The target is a HicB family antitoxin from an Actinomycetes bacterium, part of a type II toxin-antitoxin system; the sequence may be just one domain of it. The site is mostly helical, with a short adjoining loop, and mixes lysines with hydrophobic side chains.

Target sequence: MKKQYSVLTHEANFTPPDFGSLLQVGEFDTAEEAIACLKRSIDKQLMESLNDGKTPKEAYDQFSLYGEVPIIDGEPRVYVQPYEYAQKRVKELVHLKVIKKLDDYMYLKEQEELKSRKKTD

Starting nanobody: QVQLVESGGGLVQPRGSLRLSCAASGFDISWYYMSWYRQAPGKEREMVSTIDPFGDTTNYSDSVKGRFTISRDNAKNTVYLHMNSLKPEDTAVYYCNADDGKNNPWGQGTQVTVSS

In silico complex, binder last:
Amino acid sequence: MKKQYSVLTHEANFTPPDFGSLLQVGEFDTAEEAIACLKRSIDKQLMESLNDGKTPKEAYDQFSLYGEVPIIDGEPRVYVQPYEYAQKRVKELVHLKVIKKLDDYMYLKEQEELKSRKKTD
Amino acid sequence: QVQLVESGGGLVQPRGSLRLSCAASGFDISWYYMSWYRQAPGKEREMVSTIDPFGDTTNYSDSVKGRFTISRDNAKNTVYLHMNSLKPEDTAVYYCNADDGKNNPWGQGTQVTVSS
């Protein structure tokens, strides 16, 4: 059955010629699911850098210069700005890591939400 | 080098007011949630207030909500805590810190003492 939305990736320093040449991450029935997939893909890359000891600026630079940038293909069109999301999100993710040390319940719920999206496999 | 310098503490009577400042150097606070903490003798350090990187969203512990106001001036790399309606229970050393996940070194803090 054909899904309404696809999430695809391209390299950050690459202008994609068309969607057919991009690596597909997943297909979804709704825009909301596709957006969640896009956000999870970015969160994973940012968290990998943060867990590796990078500052939020360094983690954002790693994503924005060298990362795998997700985009959404489907109708009606969904416009999400991955770089704006990543820049704001990396600051939130660092903050959530600190809150986890201070309040296990809040961190556990936030971390479970971030990790519960096992769609890429 | 990363440094946070708290100032503005002092001795004040109940229901008085103080304004604390936290000057940061060696890093750009605009990348971080900034928080105020306090520690009374013999107690664990507790979070008092948090402000997002843009100053749009603030949060407060229940014990200070409605009395304290956190703010930031990213151009001056500085965070503030306006404390009103002070109570003896607010007596503590106050610290600021960046939420960076790496246990940044704490500053010396600034003592706030609310006497009866």

Residues are numbered sequentially along each chain, not by an antibody scheme. All structures and changes in binding described here are computed, and none is measured. Each trial makes substitutions in the incumbent, the best binder so far, and is compared with it.

Q: What do D99K and G101A do in the binder's CDR3?

A: The starting nanobody has no reliably modelled position on the target, so neither Asp99 nor Gly101 has known partners. The variant underperforms in silico and is dropped. It reverses a charge and stiffens the loop, but it too lacks a dependable placement, leaving no contacts to explain the result.

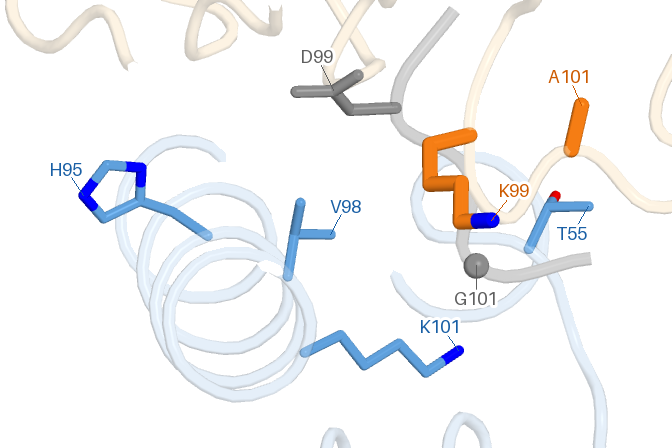
D99K and G101A near target Thr55, His95, Val98 and Lys101, with old side chains in gray, new ones in orange and target residues in blue. Only one of the repeated predictions is pictured each time, with dashes for its possible hydrogen bonds; a bond that most other predictions lack is treated as absent in the text.

Q: How does Y33A, in CDR1, fare?

A: Binder Tyr33 has no contacts that can be assigned yet. Predicted affinity decreases, and the starting design stays. Alanine removes an aromatic ring and its hydroxyl, but the model cannot place this variant either, so the cause is unknown.

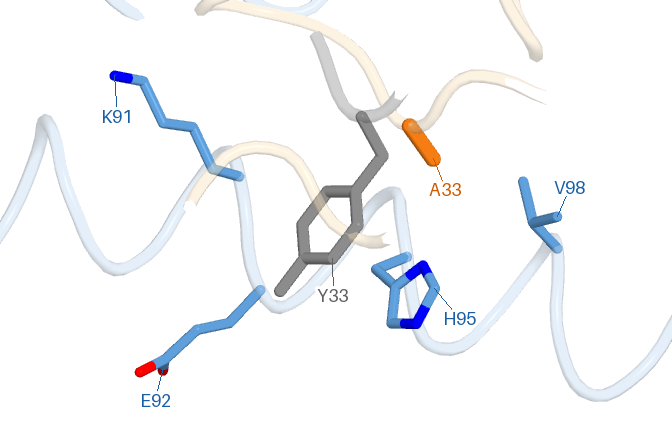
Y33A with target Lys91, Glu92, His95 and Val98.

Q: And the same cut next door, Y32A?

A: The partners of binder Tyr32 are equally uncertain. This variant is predicted to bind more weakly and is set aside. Its position remains unresolved, so the ring could matter to the target or to the shape of CDR1 itself.

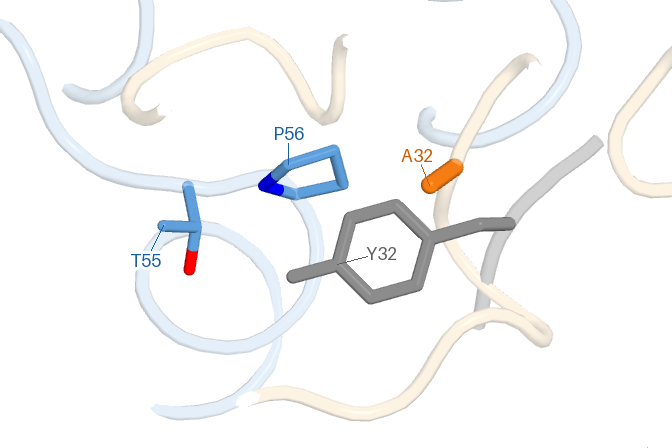
Y32A with target Thr55 and Pro56.

Q: What happens with S30G in CDR1 and D100T in CDR3?

A: Neither Ser30 nor Asp100 of the binder has an established contact. The pair underperforms in silico and is not kept. One substitution adds flexibility and the other removes a charge, but without a credible complex neither can be blamed.

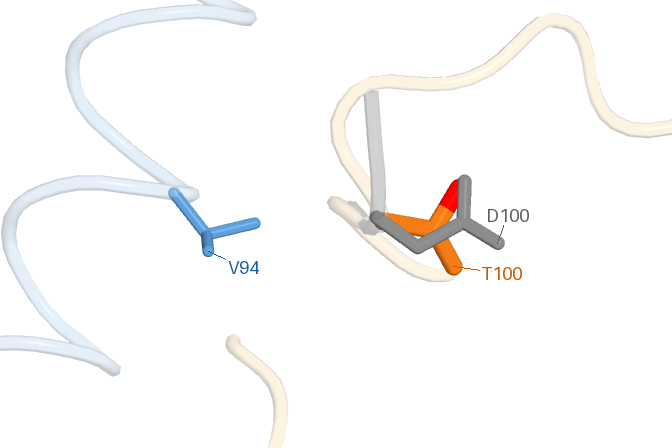
D100T with target Val94.

Q: What comes of putting tryptophans into CDR2 with P53W and T58W?

A: Binder Pro53 and Thr58 are compact residues with no known partners. Predicted affinity increases, and the variant becomes the incumbent. The nanobody now has a well-defined position: its Trp53 lies against target Pro56, Lys91, Val94 and His95, and its Trp58 against target Ile99. The broad rings probably anchor it by covering exposed hydrophobic surface, though their separate shares are unknown.

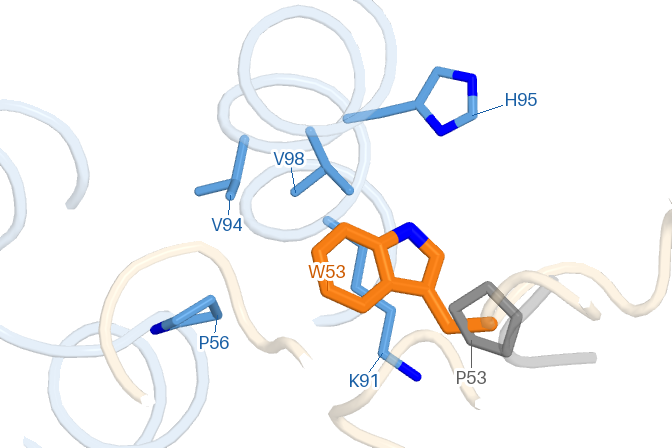
P53W in superimposed designs, with target Pro56, Lys91, Val94, His95 and Val98.

Q: What is the effect of S30F in CDR1?

A: Binder Ser30 hydrogen-bonds through its backbone to target Lys91. The variant is predicted to bind more tightly, so Phe30 is carried forward. The backbone bond survives, and the ring adds contact with target Gln87 and Lys91. Both side chains have methylene groups beneath their polar tips, which likely give phenylalanine a surface that serine is too short to use.

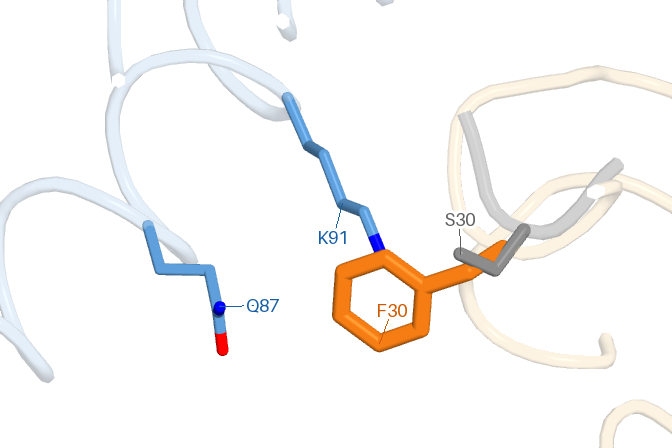
S30F with target Gln87 and Lys91.

Q: What happens when Y33V and W53L shrink aromatic residues in CDR1 and CDR2?

A: Binder Tyr33 hydrogen-bonds to target His95 and rests on Val98 and Leu102. Binder Trp53 covers target Pro56, Lys91, Val94 and His95 and hydrogen-bonds to the Lys91 backbone. The variant outperforms the incumbent in silico by a wide margin and replaces it.

Val33 touches only target Val98, while Leu53 holds Lys91, Val94 and His95 and bonds to Lys91 through its own backbone. Target His95 gains a hydrogen bond and packing from binder Asp52, plus contact with Trp58. Meanwhile binder Phe30 loses its backbone bond, Tyr37 leaves target Tyr105, and Phe54 leaves target His95. The smaller pair may let CDR2 settle better around that histidine, but neither substitution can be credited alone.

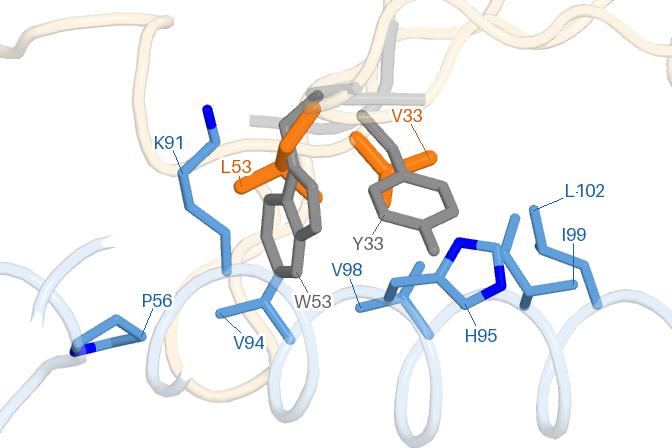
W53L and Y33V with target Pro56, Lys91, Val94, His95, Val98, Ile99 and Leu102.

Q: How does the binder respond to V33Y in CDR1 with D99A in CDR3?

A: Binder Val33 and Asp99 both touch target Val98, and Asp99 forms a salt bridge with target Lys101. Predicted affinity decreases sharply, and the incumbent stands. The model no longer settles on a placement. Alanine cannot make the salt bridge, and the restored tyrosine may crowd the interface; either could contribute.

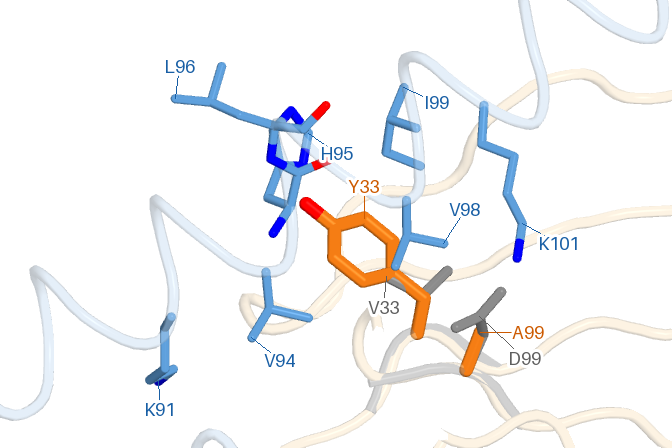
V33Y and D99A in superimposed designs, with target Lys91, Val94, His95, Val98 and Lys101.

Q: What about replacing tryptophans in CDR1 and CDR2 with W31F and W58T?

A: Binder Trp31 spans target Pro56, Lys57, Tyr60, Gln87, Val90 and Lys91, while Trp58 meets target His95 and Ile99. The variant is predicted to bind more weakly, so both tryptophans stay. Phe31 reaches the same partners, but Thr58 makes no lasting contact. The loss at position 58 is the more visible explanation, although a smaller ring at 31 may also cost something.

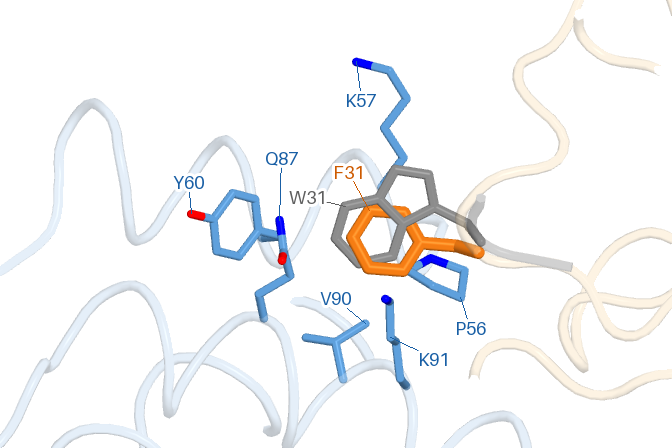
W31F with target Pro56, Lys57, Tyr60, Gln87, Val90 and Lys91.

Q: And if W31F is paired with G101F in CDR3?

A: Binder Trp31 occupies the patch just described, and Gly101 makes a backbone hydrogen bond to target Lys97. This pair underperforms badly in silico and is discarded. Phe101 contacts target Val94, Lys97 and Val98, but the backbone bond is gone. Phe31 retains only target Lys57, and binder Lys102 loses its hold on target Gly53. Because Phe31 keeps its partners in the previous trial, the added CDR3 bulk is the likelier source of disruption.

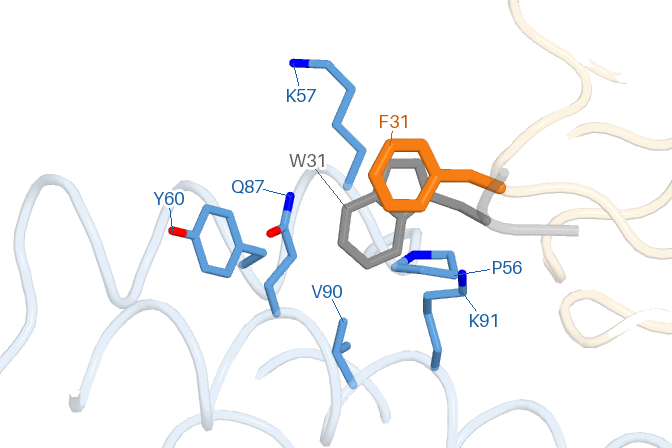
W31F with target Pro56, Lys57, Tyr60, Gln87, Val90 and Lys91.

Q: What do L53F and W58T do together in CDR2?

A: Binder Leu53 sits on target Lys91, Val94 and His95, with a backbone bond to Lys91; Trp58 covers target His95 and Ile99. The variant is predicted to bind much more weakly and is not adopted.

Phe53 keeps the packing partners without the bond, and Thr58 again has no steady partner. Binder Asp52 loses its bond to target His95, Trp31 leaves target Val90, and Met47 leaves target Leu102. Binder Phe30 regains its backbone bond and Asp100 touches target Thr55. The ring at 53 may shift the binder, compounding the loss of Trp58.

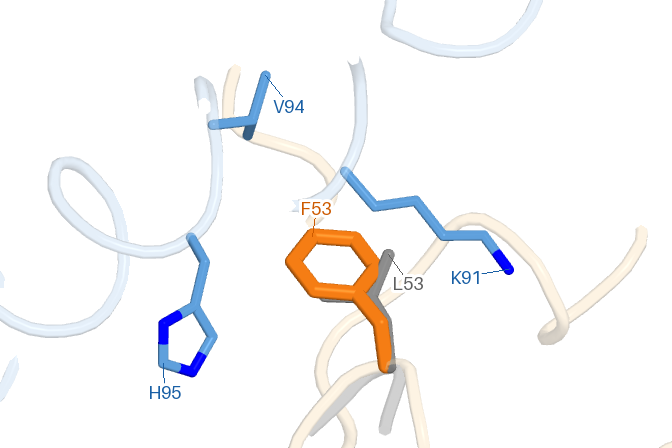
L53F with target Lys91, Val94 and His95.

Q: What follows from L53I in CDR2 with G101R in CDR3?

A: The binder's Leu53 and Gly101 make backbone bonds to target Lys91 and Lys97, respectively, and Leu53 also packs against the helix. Predicted affinity decreases steeply, leaving the incumbent in place. No trustworthy complex emerges. Isoleucine branches closer to the backbone than leucine, and arginine brings bulk and positive charge toward a lysine-rich surface, so both are plausible causes.

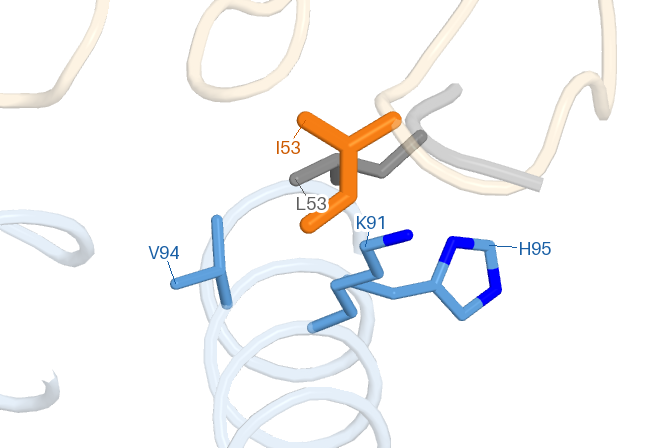
L53I with target Lys91, Val94 and His95.

Q: How do the small polar substitutions V33T and D99S fare?

A: Binder Val33 in CDR1 and Asp99 in CDR3 share target Val98, with Asp99 also pairing with target Lys101. In silico, the variant greatly underperforms and is dropped. Its position on the target becomes uncertain. Threonine resembles valine in shape but would bring a hydroxyl to a hydrophobic contact, and serine lacks the charge for a salt bridge. Their effects cannot be separated.

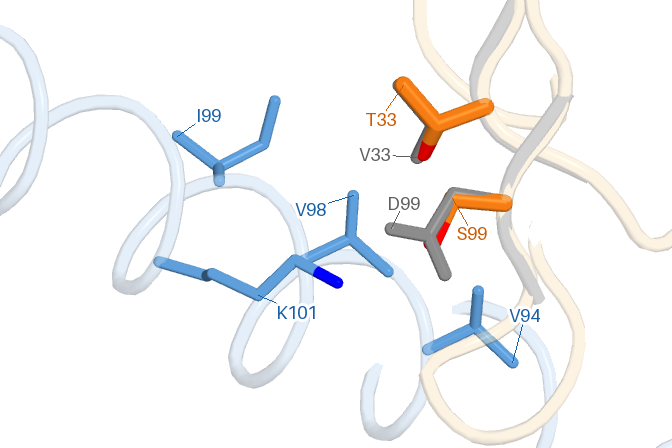
D99S and V33T in superimposed designs, with target Val94, Val98, Ile99 and Lys101.

Q: What happens when V33M and L53W enlarge side chains in CDR1 and CDR2?

A: Binder Val33 touches target Val98, and Leu53 meets target Lys91, Val94 and His95. There is a large decrease in predicted affinity, so the smaller residues remain. Met33 additionally reaches target Ile99, and Trp53 keeps leucine's packing partners but not its backbone bond. Binder Phe30 recovers its bond to target Lys91, while Trp31 loses target Val90 and Trp58 loses target His95. The extra volume seems to unseat neighboring residues.

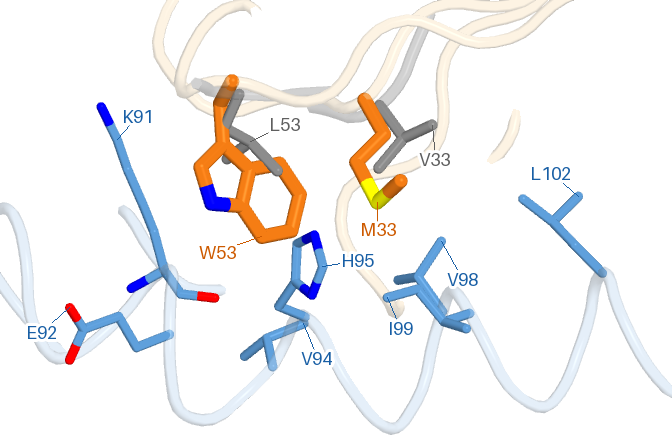
L53W and V33M with target Lys91, Glu92, Val94, His95, Val98, Ile99 and Leu102.

Q: What if L53I in CDR2 comes with D99Y in CDR3?

A: Binder Leu53 packs on the helix around target Val94 and bonds to Lys91; Asp99 touches target Val98 and pairs with Lys101. The variant is predicted to bind far more weakly and is not retained. It cannot be placed with confidence. Tyrosine gives up the negative charge, and isoleucine may fit poorly, but each position has changed alongside another, so neither explanation is proven.

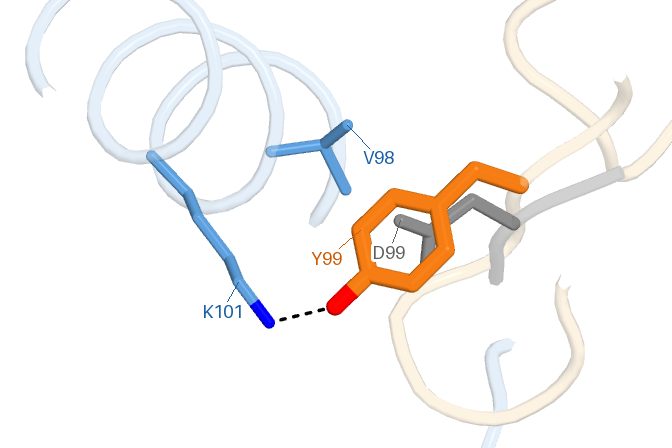
D99Y with target Val98 and Lys101.

Q: What is the effect of moving the polar residue along CDR2 with D52L and L53N?

A: Binder Asp52 packs against and hydrogen-bonds to target His95, beside Leu53 on target Lys91, Val94 and His95. The variant underperforms heavily in silico, and the incumbent holds. Leu52 touches target Glu92 and His95 and makes a backbone bond to Lys91; Asn53 touches target Lys88 and bonds to Lys91. The His95 bond disappears, as do framework contacts from Met47 to target Leu102 and from binder Tyr60 to target Met106. The loop appears to slide along the helix, leaving target Val94 without its leucine.

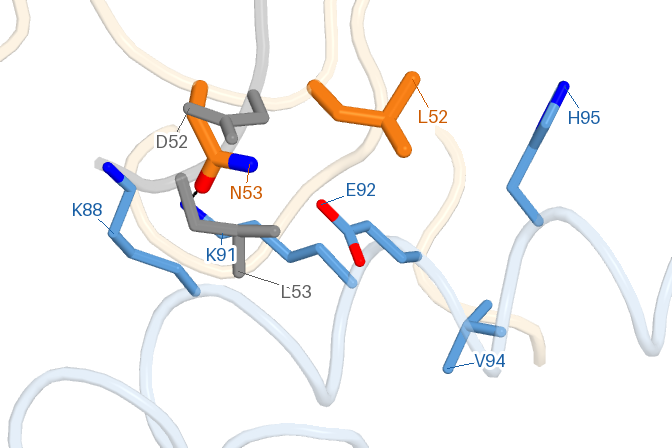
L53N and D52L with target Lys88, Lys91, Glu92, Val94 and His95.

Q: How does V33F in CDR1 fare alongside N104D in CDR3?

A: Binder Val33 rests on target Val98, and Asn104 only grazes target Lys101. Predicted affinity decreases, and neither substitution is kept. Phe33 spreads over target His95, Val98, Ile99 and Leu102, and Asp104 forms a salt bridge with target Lys101. Binder Phe54 gains target His95 as Leu53 loses it. The new contacts look favorable and do not explain the decline, though the ring may disturb the seating of CDR2.

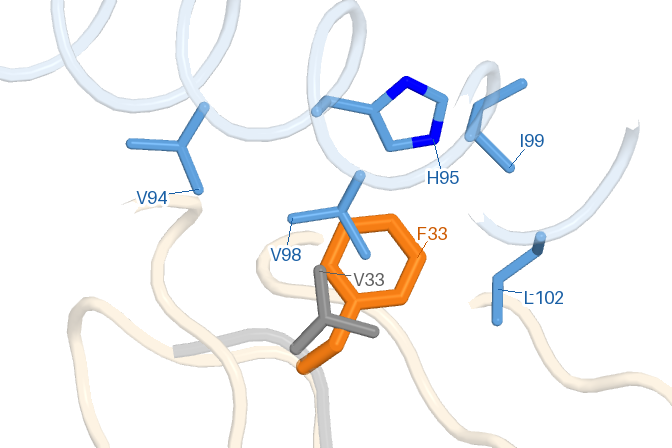
V33F with target Val94, His95, Val98, Ile99 and Leu102.

The best design overall carries S30F, Y33V, P53L and T58W, with position 53 reaching leucine by way of tryptophan. It has a confidently modelled interface and is predicted to bind far more tightly than the starting nanobody.

Final nanobody: QVQLVESGGGLVQPRGSLRLSCAASGFDIFWYVMSWYRQAPGKEREMVSTIDLFGDTWNYSDSVKGRFTISRDNAKNTVYLHMNSLKPEDTAVYYCNADDGKNNPWGQGTQVTVSS

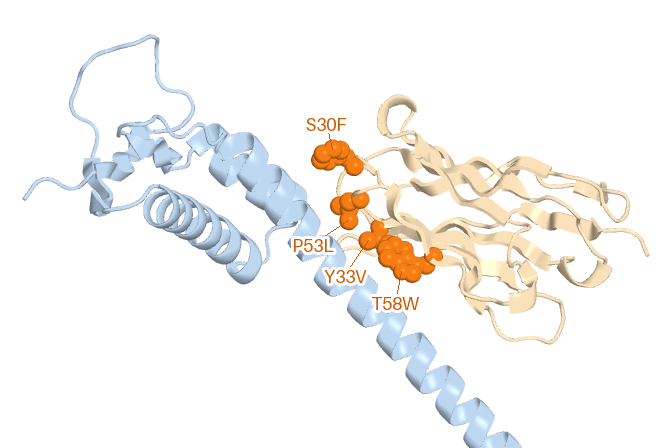
The whole final complex, with the target in pale blue, the binder in pale orange and side chains that differ from the start as orange spheres.

The predictions favor aromatic residues flanking a compact hydrophobic center. Binder Phe30, the only gain traced to a single substitution, covers target Gln87 and Lys91. Trp31 bridges the target's Pro56 and Val90 regions, and Trp58 covers target His95 and Ile99. Between them, the favored pairing is valine at binder position 33, on target Val98, and leucine at 53, on target Lys91, Val94 and His95. Binder Phe54 adds contact with target Lys91 and Glu92, while framework Met47 and Tyr60 extend the interface toward target Leu102, Tyr105 and Met106.

The preferred polar arrangement has binder Asp52 bonded to target His95, Asp99 paired with target Lys101, the Gly101 backbone bonded to target Lys97, and Lys102 bonded to the backbone of target Gly53. The predictions argue against removing those aspartates, adding a side chain at binder position 101, shrinking Trp58, or making the Val33 and Leu53 pair bulkier or more polar. These cautions come from combined substitutions, so they are less certain for any single position. On this target, the model appears to reward side chains that leave their neighbors well seated over those that merely touch more surface.